Side-chain changes in a nanobody designed against a TLDc domain-containing protein

The target is a TLDc domain-containing protein from Ovalentaria.

Target sequence: IILSHLLIASTNKLFFFQVFGAFCSDPFRVSKYCYGTGETFLFSFNPDFQQYRWSGENSYFVSGNWESLQIGGGGGGFALWLDADLYHGASFSCPTFHNAPLSTHEDFIVQDVEVWTVQN

Starting nanobody, numbered sequentially rather than by an antibody scheme: QWQLVESGGGLVQAGGSLRLSCTASGFTFGIAIMGWYRQTAGNEREWVAFIISSGSAAYADSVKGRFTISRDNAKNTVYLQMNSLKPEDTAVYYCATVALRRGPSYYLEMYWGQGTPVTVSS

Modelled complex:
Amino acid sequence: IILSHLLIASTNKLFFFQVFGAFCSDPFRVSKYCYGTGETFLFSFNPDFQQYRWSGENSYFVSGNWESLQIGGGGGGFALWLDADLYHGASFSCPTFHNAPLSTHEDFIVQDVEVWTVQN
Amino acid sequence: QWQLVESGGGLVQAGGSLRLSCTASGFTFGIAIMGWYRQTAGNEREWVAFIISSGSAAYADSVKGRFTISRDNAKNTVYLQMNSLKPEDTAVYYCATVALRRGPSYYLEMYWGQGTPVTVSS
Repeated sequence: IILSHLLIASTNKLFFFQVFGAFCSDPFRVSKYCYGTGETFLFSFNPDFQQYRWSGENSYFVSGNWESLQIGGGGGGFALWLDADLYHGASFSCPTFHNAPLSTHEDFIVQDVEVWTVQN
Repeated sequence: QWQLVESGGGLVQAGGSLRLSCTASGFTFGIAIMGWYRQTAGNEREWVAFIISSGSAAYADSVKGRFTISRDNAKNTVYLQMNSLKPEDTAVYYCATVALRRGPSYYLEMYWGQGTPVTVSS
């Protein structure tokens, strides 16, 4: 089993609790360069369960810096963005996953974040 | 292998209460989200409630204020306290969770218990 991360984020801005996130093939880290592999995927419960696998169109899986974490990219969009304080986030469709936005609204307030690591 | 074992269903008068429980075992990863769904004959399964490991929970509009979901992370057990039951709550109640699986690549798969019947008589 490869090290991986499961992120669950939620918002209550419009009186809805939502659960969504990503499984990333690499541990989250600060890097100049995008990282991760095509084993990276997204998921959501709205409230029906959906998951979005790699589309094959680009390799912009994960980008992390001191100020934010971004998952997915291309076409001016990204699938999941979280600020460094884990308070604000955003979700759009993007070419990396051909995903629907993971949240009901493009911007959301984080209620809870859980990060899980899976090791061999 | 993995199991979801539900219990607590039965026959109850309208206005009464039942407490369902579901224990997950044999999963190789932590259980991040657990939930309850229900199904009446001839219909699709209907979402009832979710809870994540922190205890944050969400409910379908039809059960808000009457049902409470809770969990015991040490036991991987989720509970559904059902109060003020109505005949329209009659259904088979299913526990559900997601687990990480490996095929050609990693994916999440949703797993279901066998269901526990609840009948609410008027």

Every structure and binding outcome described here comes from computational prediction, and none from measurement.

1. The first mutant carries L100I in CDR3, and predicted binding stays put relative to the starting design, which serves as the reference. L100 lies against the target's F23 and F41, whereas isoleucine meets the target's V118 instead. Trading one hydrophobic contact surface for another appears to be an even exchange, and the reference keeps leucine.

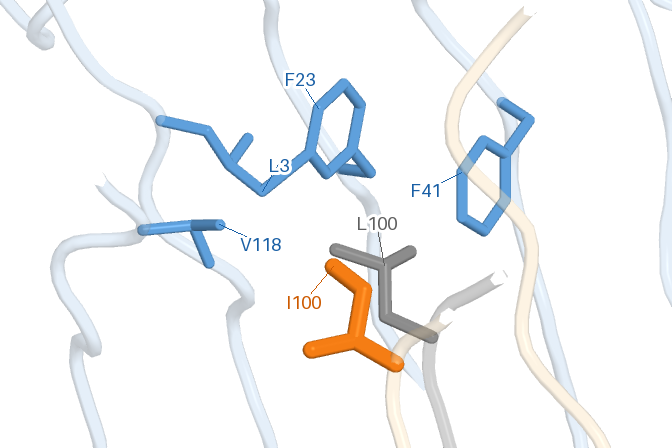
L100I, with the old side chain in gray, the new one in orange, and target residues L3, F23, F41 and V118 in blue. Each close-up shows one of several predicted models, with close polar atoms joined by dashes; some don't hold up in repeat predictions, and the text doesn't count them.

2. The L108I mutant, also in CDR3, is expected to leave the nanobody about as able to bind the target as before. Both side chains nestle against F41, F43 and F49 on the target's strands, and the backbone hydrogen bond to target Q51 persists. Isoleucine has the same size and greasy character as leucine, which probably lets it do the same job. L108 stays.

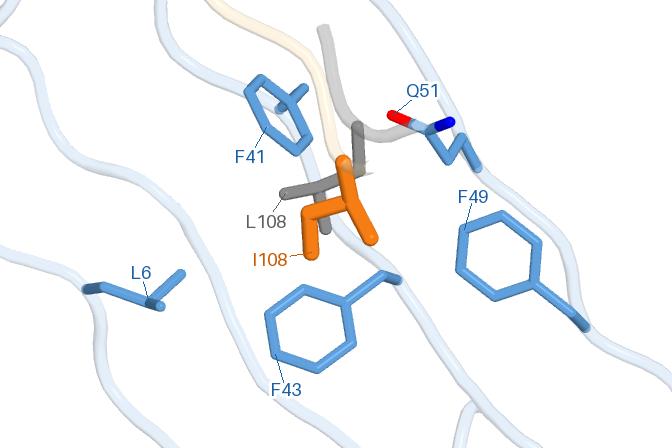
L108I among target residues L6, F41, F43, F49 and Q51.

3. Put simply, M110V in CDR3 is predicted to make the nanobody stick to the target much as before. Valine, though shorter than methionine, still reaches the target's F49, so this contact does not seem to need a long side chain. Binder I31 also picks up a contact with target F23, without evident benefit. The reference is unchanged.

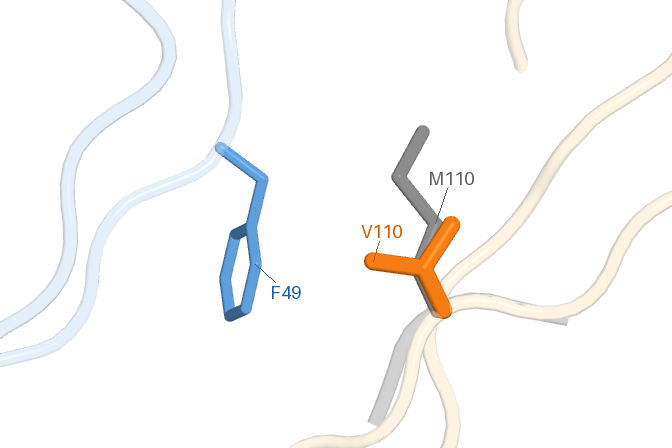
M110V beside the target's F49.

4. For the CDR3 mutant Y106M, the computed affinity holds steady. The tyrosine ring rests on the target's I1 and F23, while methionine leans on the target's L3. A flexible nonpolar chain apparently finds enough alternative surface to make up for the ring, but no more, so the change is not kept.

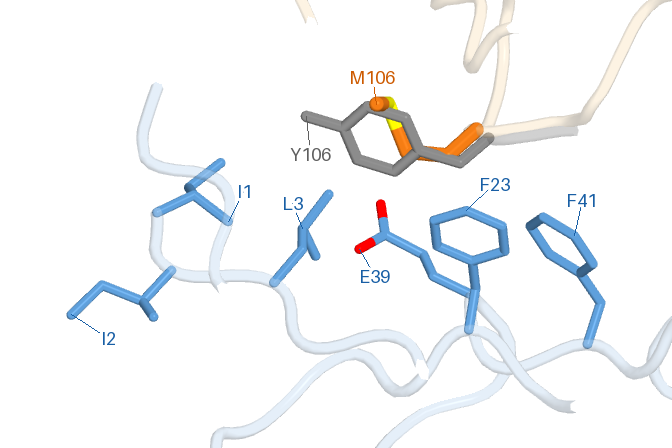
Y106M with target residues I1, I2, L3, F23, E39 and F41.

5. For R102N in CDR3, modelled binding to the target is steady. Arginine forms a salt bridge with E39 in a target loop, and the shorter, neutral asparagine has no lasting partner. The bridge seems to add little in this design, perhaps because pairing two charges also means stripping water from them. The reference retains R102.

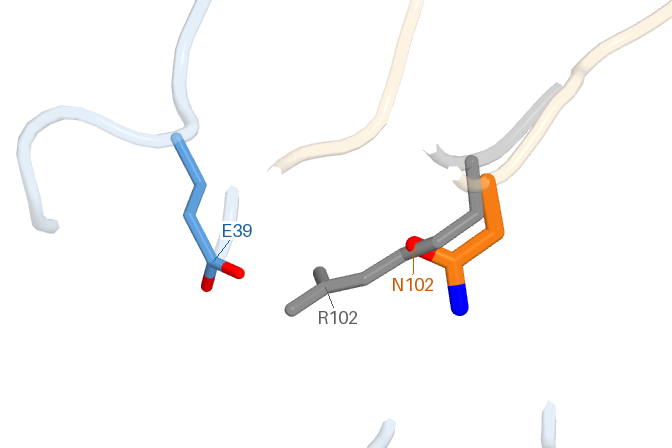
R102N and the target's E39.

6. What happens to predicted binding with Y106L is that it stays level. Leucine gives up the tyrosine's contacts with target I1 and F23 and settles against target L3, E39 and F41. As with methionine, a nonaromatic side chain at this CDR3 position finds different neighbours of apparently similar worth. The starting design remains the reference.

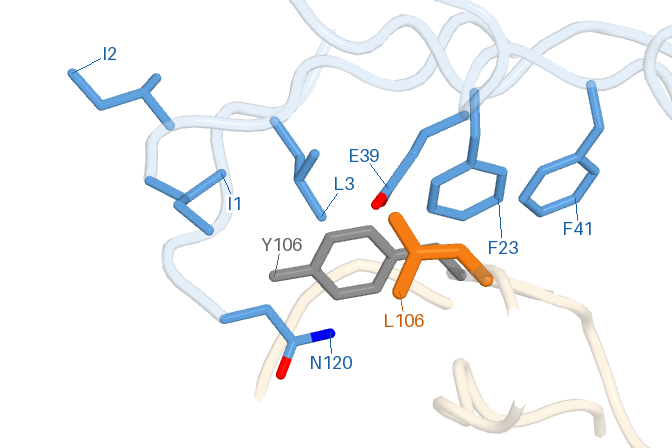
Y106L with target residues including I1, L3, F23, E39 and F41.

7. The A58G mutant, in CDR2, is predicted to leave the nanobody better able to bind the target. Alanine's methyl group presses on the target's F17, whereas glycine only grazes that ring. Less contact does not by itself explain a gain, but removing the methyl may ease crowding or let the backbone sit more comfortably. This mutant becomes the reference, and G58 is carried forward.

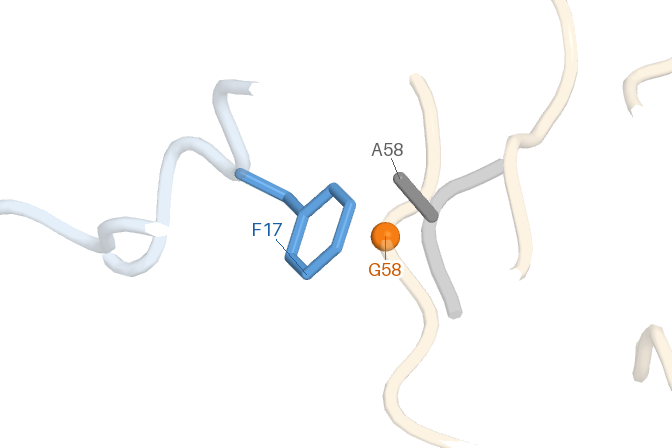
A58G next to the target's F17.

8. In short, Y106W in CDR3 makes the nanobody stick more tightly in the prediction. In the current reference, tyrosine lies against target L3. Tryptophan spans the target's F23, V118 and N120, and its backbone forms a hydrogen bond with target R53. Other contacts shift too: binder I33 gains target I8 and binder S56 hydrogen bonds to target Q111, while binder Y107 leaves target R53. The broad indole ring plausibly covers this patch better than tyrosine, methionine or leucine, although the latter two were tried without G58. W106 joins the reference.

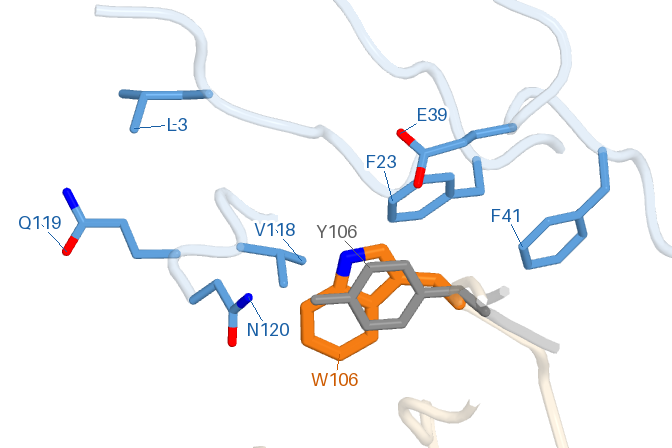
Y106W with target residues including L3, F23, V118 and N120.

9. For the CDR3 mutant R102T, the predicted affinity declines. In this reference, arginine hydrogen bonds to the target's N120, while threonine makes no stable contact. Binder W106 also loses its contact with target F23, among other shifts. Since asparagine was tolerated earlier, arginine may matter more once W106 is present, or the branched threonine may suit the loop poorly. These mutants cannot separate the two explanations. R102 stays.

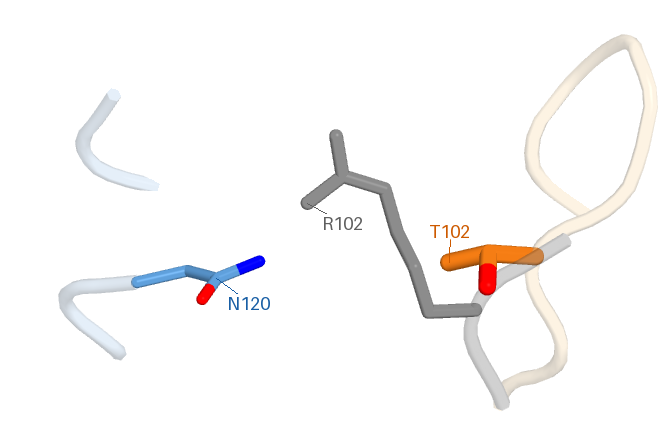
R102T and the target's N120.

10. For F50Y in CDR2, computed binding is essentially unchanged. Either ring sits against the target's F45, and the added hydroxyl finds no hydrogen bond to the target. Elsewhere, binder S56 gains contact with target F17, while binder Y37 loses its hydrogen bond to the backbone of target P47. The shared ring seems to be the useful part, and the reference keeps F50.

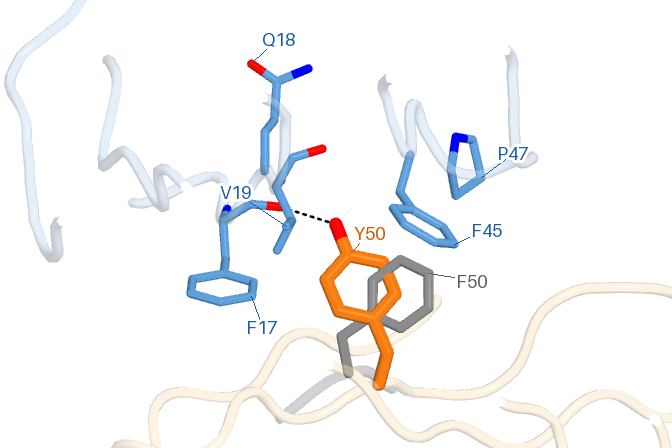
F50Y with target residues F17, Q18, V19, F45 and P47.

11. What happens with L108T in CDR3 is that predicted binding drops sharply. Threonine preserves the backbone hydrogen bond to target Q51 and still touches target F41 and F49, but it no longer reaches F43. A shorter side chain probably fills this aromatic cluster poorly, and placing a hydroxyl among phenylalanines may add to the cost. The change is discarded.

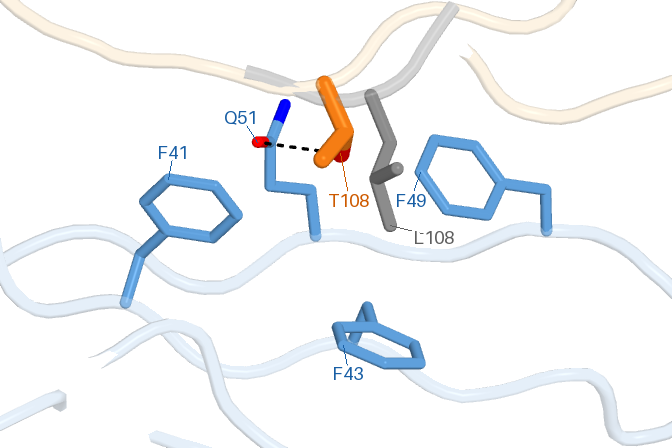
L108T among target residues F41, F43, F49 and Q51.

12. The G58M mutant, in CDR2, is expected to leave the nanobody less able to bind the target. Where glycine hardly meets the target's F17, methionine lies against both F17 and Q18. However, the hydrogen bonds from binder Y37 to target P47 and from binder S56 to target Q111 disappear. Taken with the alanine result, this suggests that bulk here disturbs the surrounding fit even as it adds local contact. G58 stays.

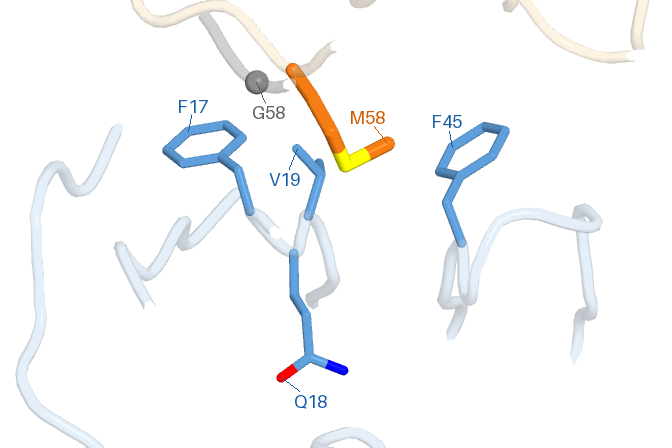
G58M with target residues F17, Q18, V19 and F45.

13. Put simply, V98L in CDR3 leaves the modelled nanobody sticking about as tightly as before. Valine contacts the target's F45 and F49, and the longer leucine reaches F43 as well. Binder Y37 meanwhile loses its hydrogen bond to the backbone of target P47, which may offset the extra hydrophobic contact. The reference retains V98.

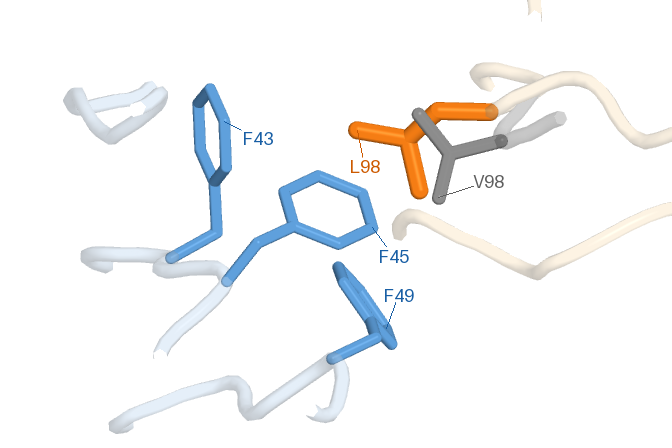
V98L beside target residues F43, F45 and F49.

14. For the CDR1 mutant F29R, the computed affinity holds steady. Phenylalanine rests on the target's V118, while arginine merely brushes the target's W116. Hydrogen bonds rearrange in CDR2, where binder S54 gains one to target E114 and binder S56 switches from target D112 to S10. Tolerance of such a different side chain suggests that the phenylalanine's contact is dispensable. The change is not carried forward.

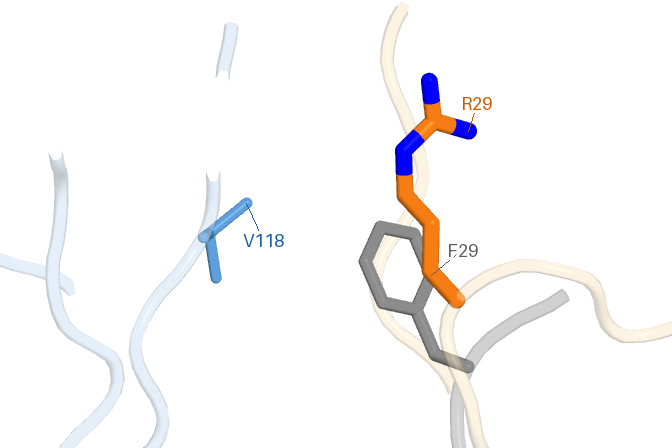
F29R and the target's V118.

15. For L108V in CDR3, predicted binding to the target is much lower. Valine still meets the target's F41, F43 and F49, keeps the backbone hydrogen bond to Q51 and also leans on that residue, so the contacts alone do not explain the loss. The series offers a clue: isoleucine matched leucine in the starting design, whereas the smaller valine and threonine both fare badly. Side-chain volume is the likely requirement, since being nonpolar is not enough. L108 stays.

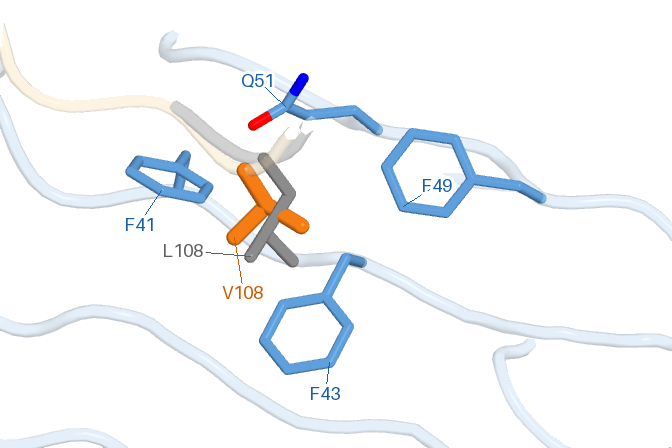
L108V among target residues F41, F43, F49 and Q51.

16. What happens to predicted binding with F29Y in CDR1 is that it goes up. Phenylalanine sits against the target's V118, while tyrosine only skims V118 and W116. Elsewhere, binder L108 gains target L6, but binder I33, I52 and V98 lose their contacts with target I8, D112 and F45, respectively. These shifts give no clear reason for the improvement. Y29 is carried into the reference.

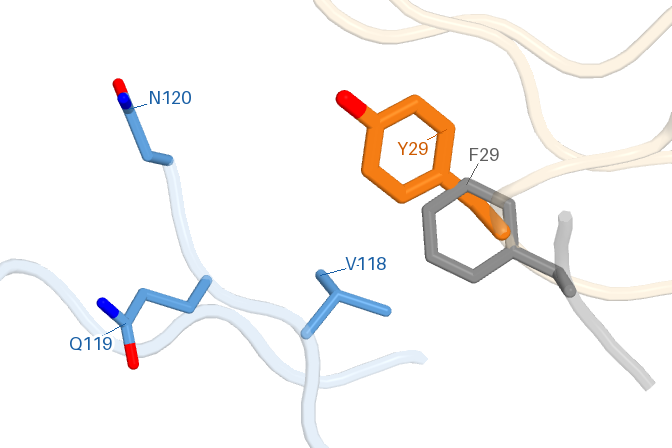
F29Y with target residues V118, Q119 and N120.

The best design of the series combines F29Y, A58G and Y106W. It is predicted to bind far better than the starting nanobody, and its interface is modelled with confidence.

Final sequence: QWQLVESGGGLVQAGGSLRLSCTASGFTYGIAIMGWYRQTAGNEREWVAFIISSGSAGYADSVKGRFTISRDNAKNTVYLQMNSLKPEDTAVYYCATVALRRGPSWYLEMYWGQGTPVTVSS

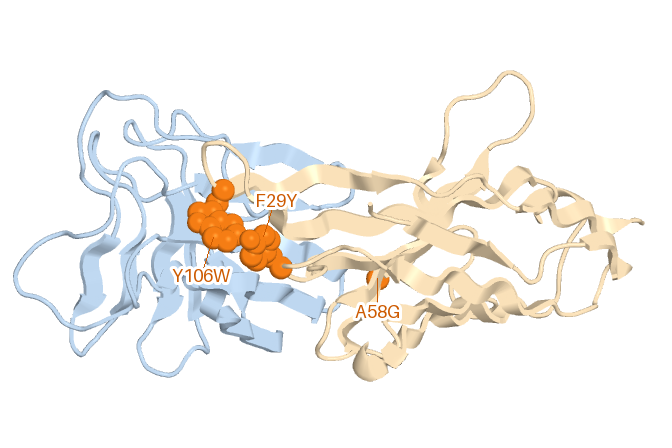
The whole final complex, with the target in pale blue, the binder in pale orange, and the side chains that differ from the start as orange spheres.

Against this target, the predictions favor a binder that covers the phenylalanine-rich strands with well-sized hydrophobic side chains. Binder position 108 is the most sensitive of those tested, and wants leucine or something of similar bulk against target F41, F43 and F49. Position 106 does best with tryptophan, which extends across target F23, V118 and N120. Binder V98, L100 and M110 supply further nonpolar contact, and each accepts the hydrophobic substitute tried, just as F50 accepts another aromatic ring. Glycine is favored at binder position 58, beside target F17, and tyrosine at position 29, although the latter makes little direct contact.

Polar contacts accompany this hydrophobic surface in the final model. Binder S53, S54 and S56 hydrogen bond to target D112 or E114, binder S105 to target R53, and binder Y37 to the backbone of target P47, but no mutant tests these positions directly. Arginine is the safest choice at binder position 102, where it can reach target E39 or N120.

The predictions argue most strongly against shrinking binder position 108 to valine or threonine, and also against bulk at 58 and threonine at 102. They appear to favor a side chain that fits its space over one that simply touches more of the target.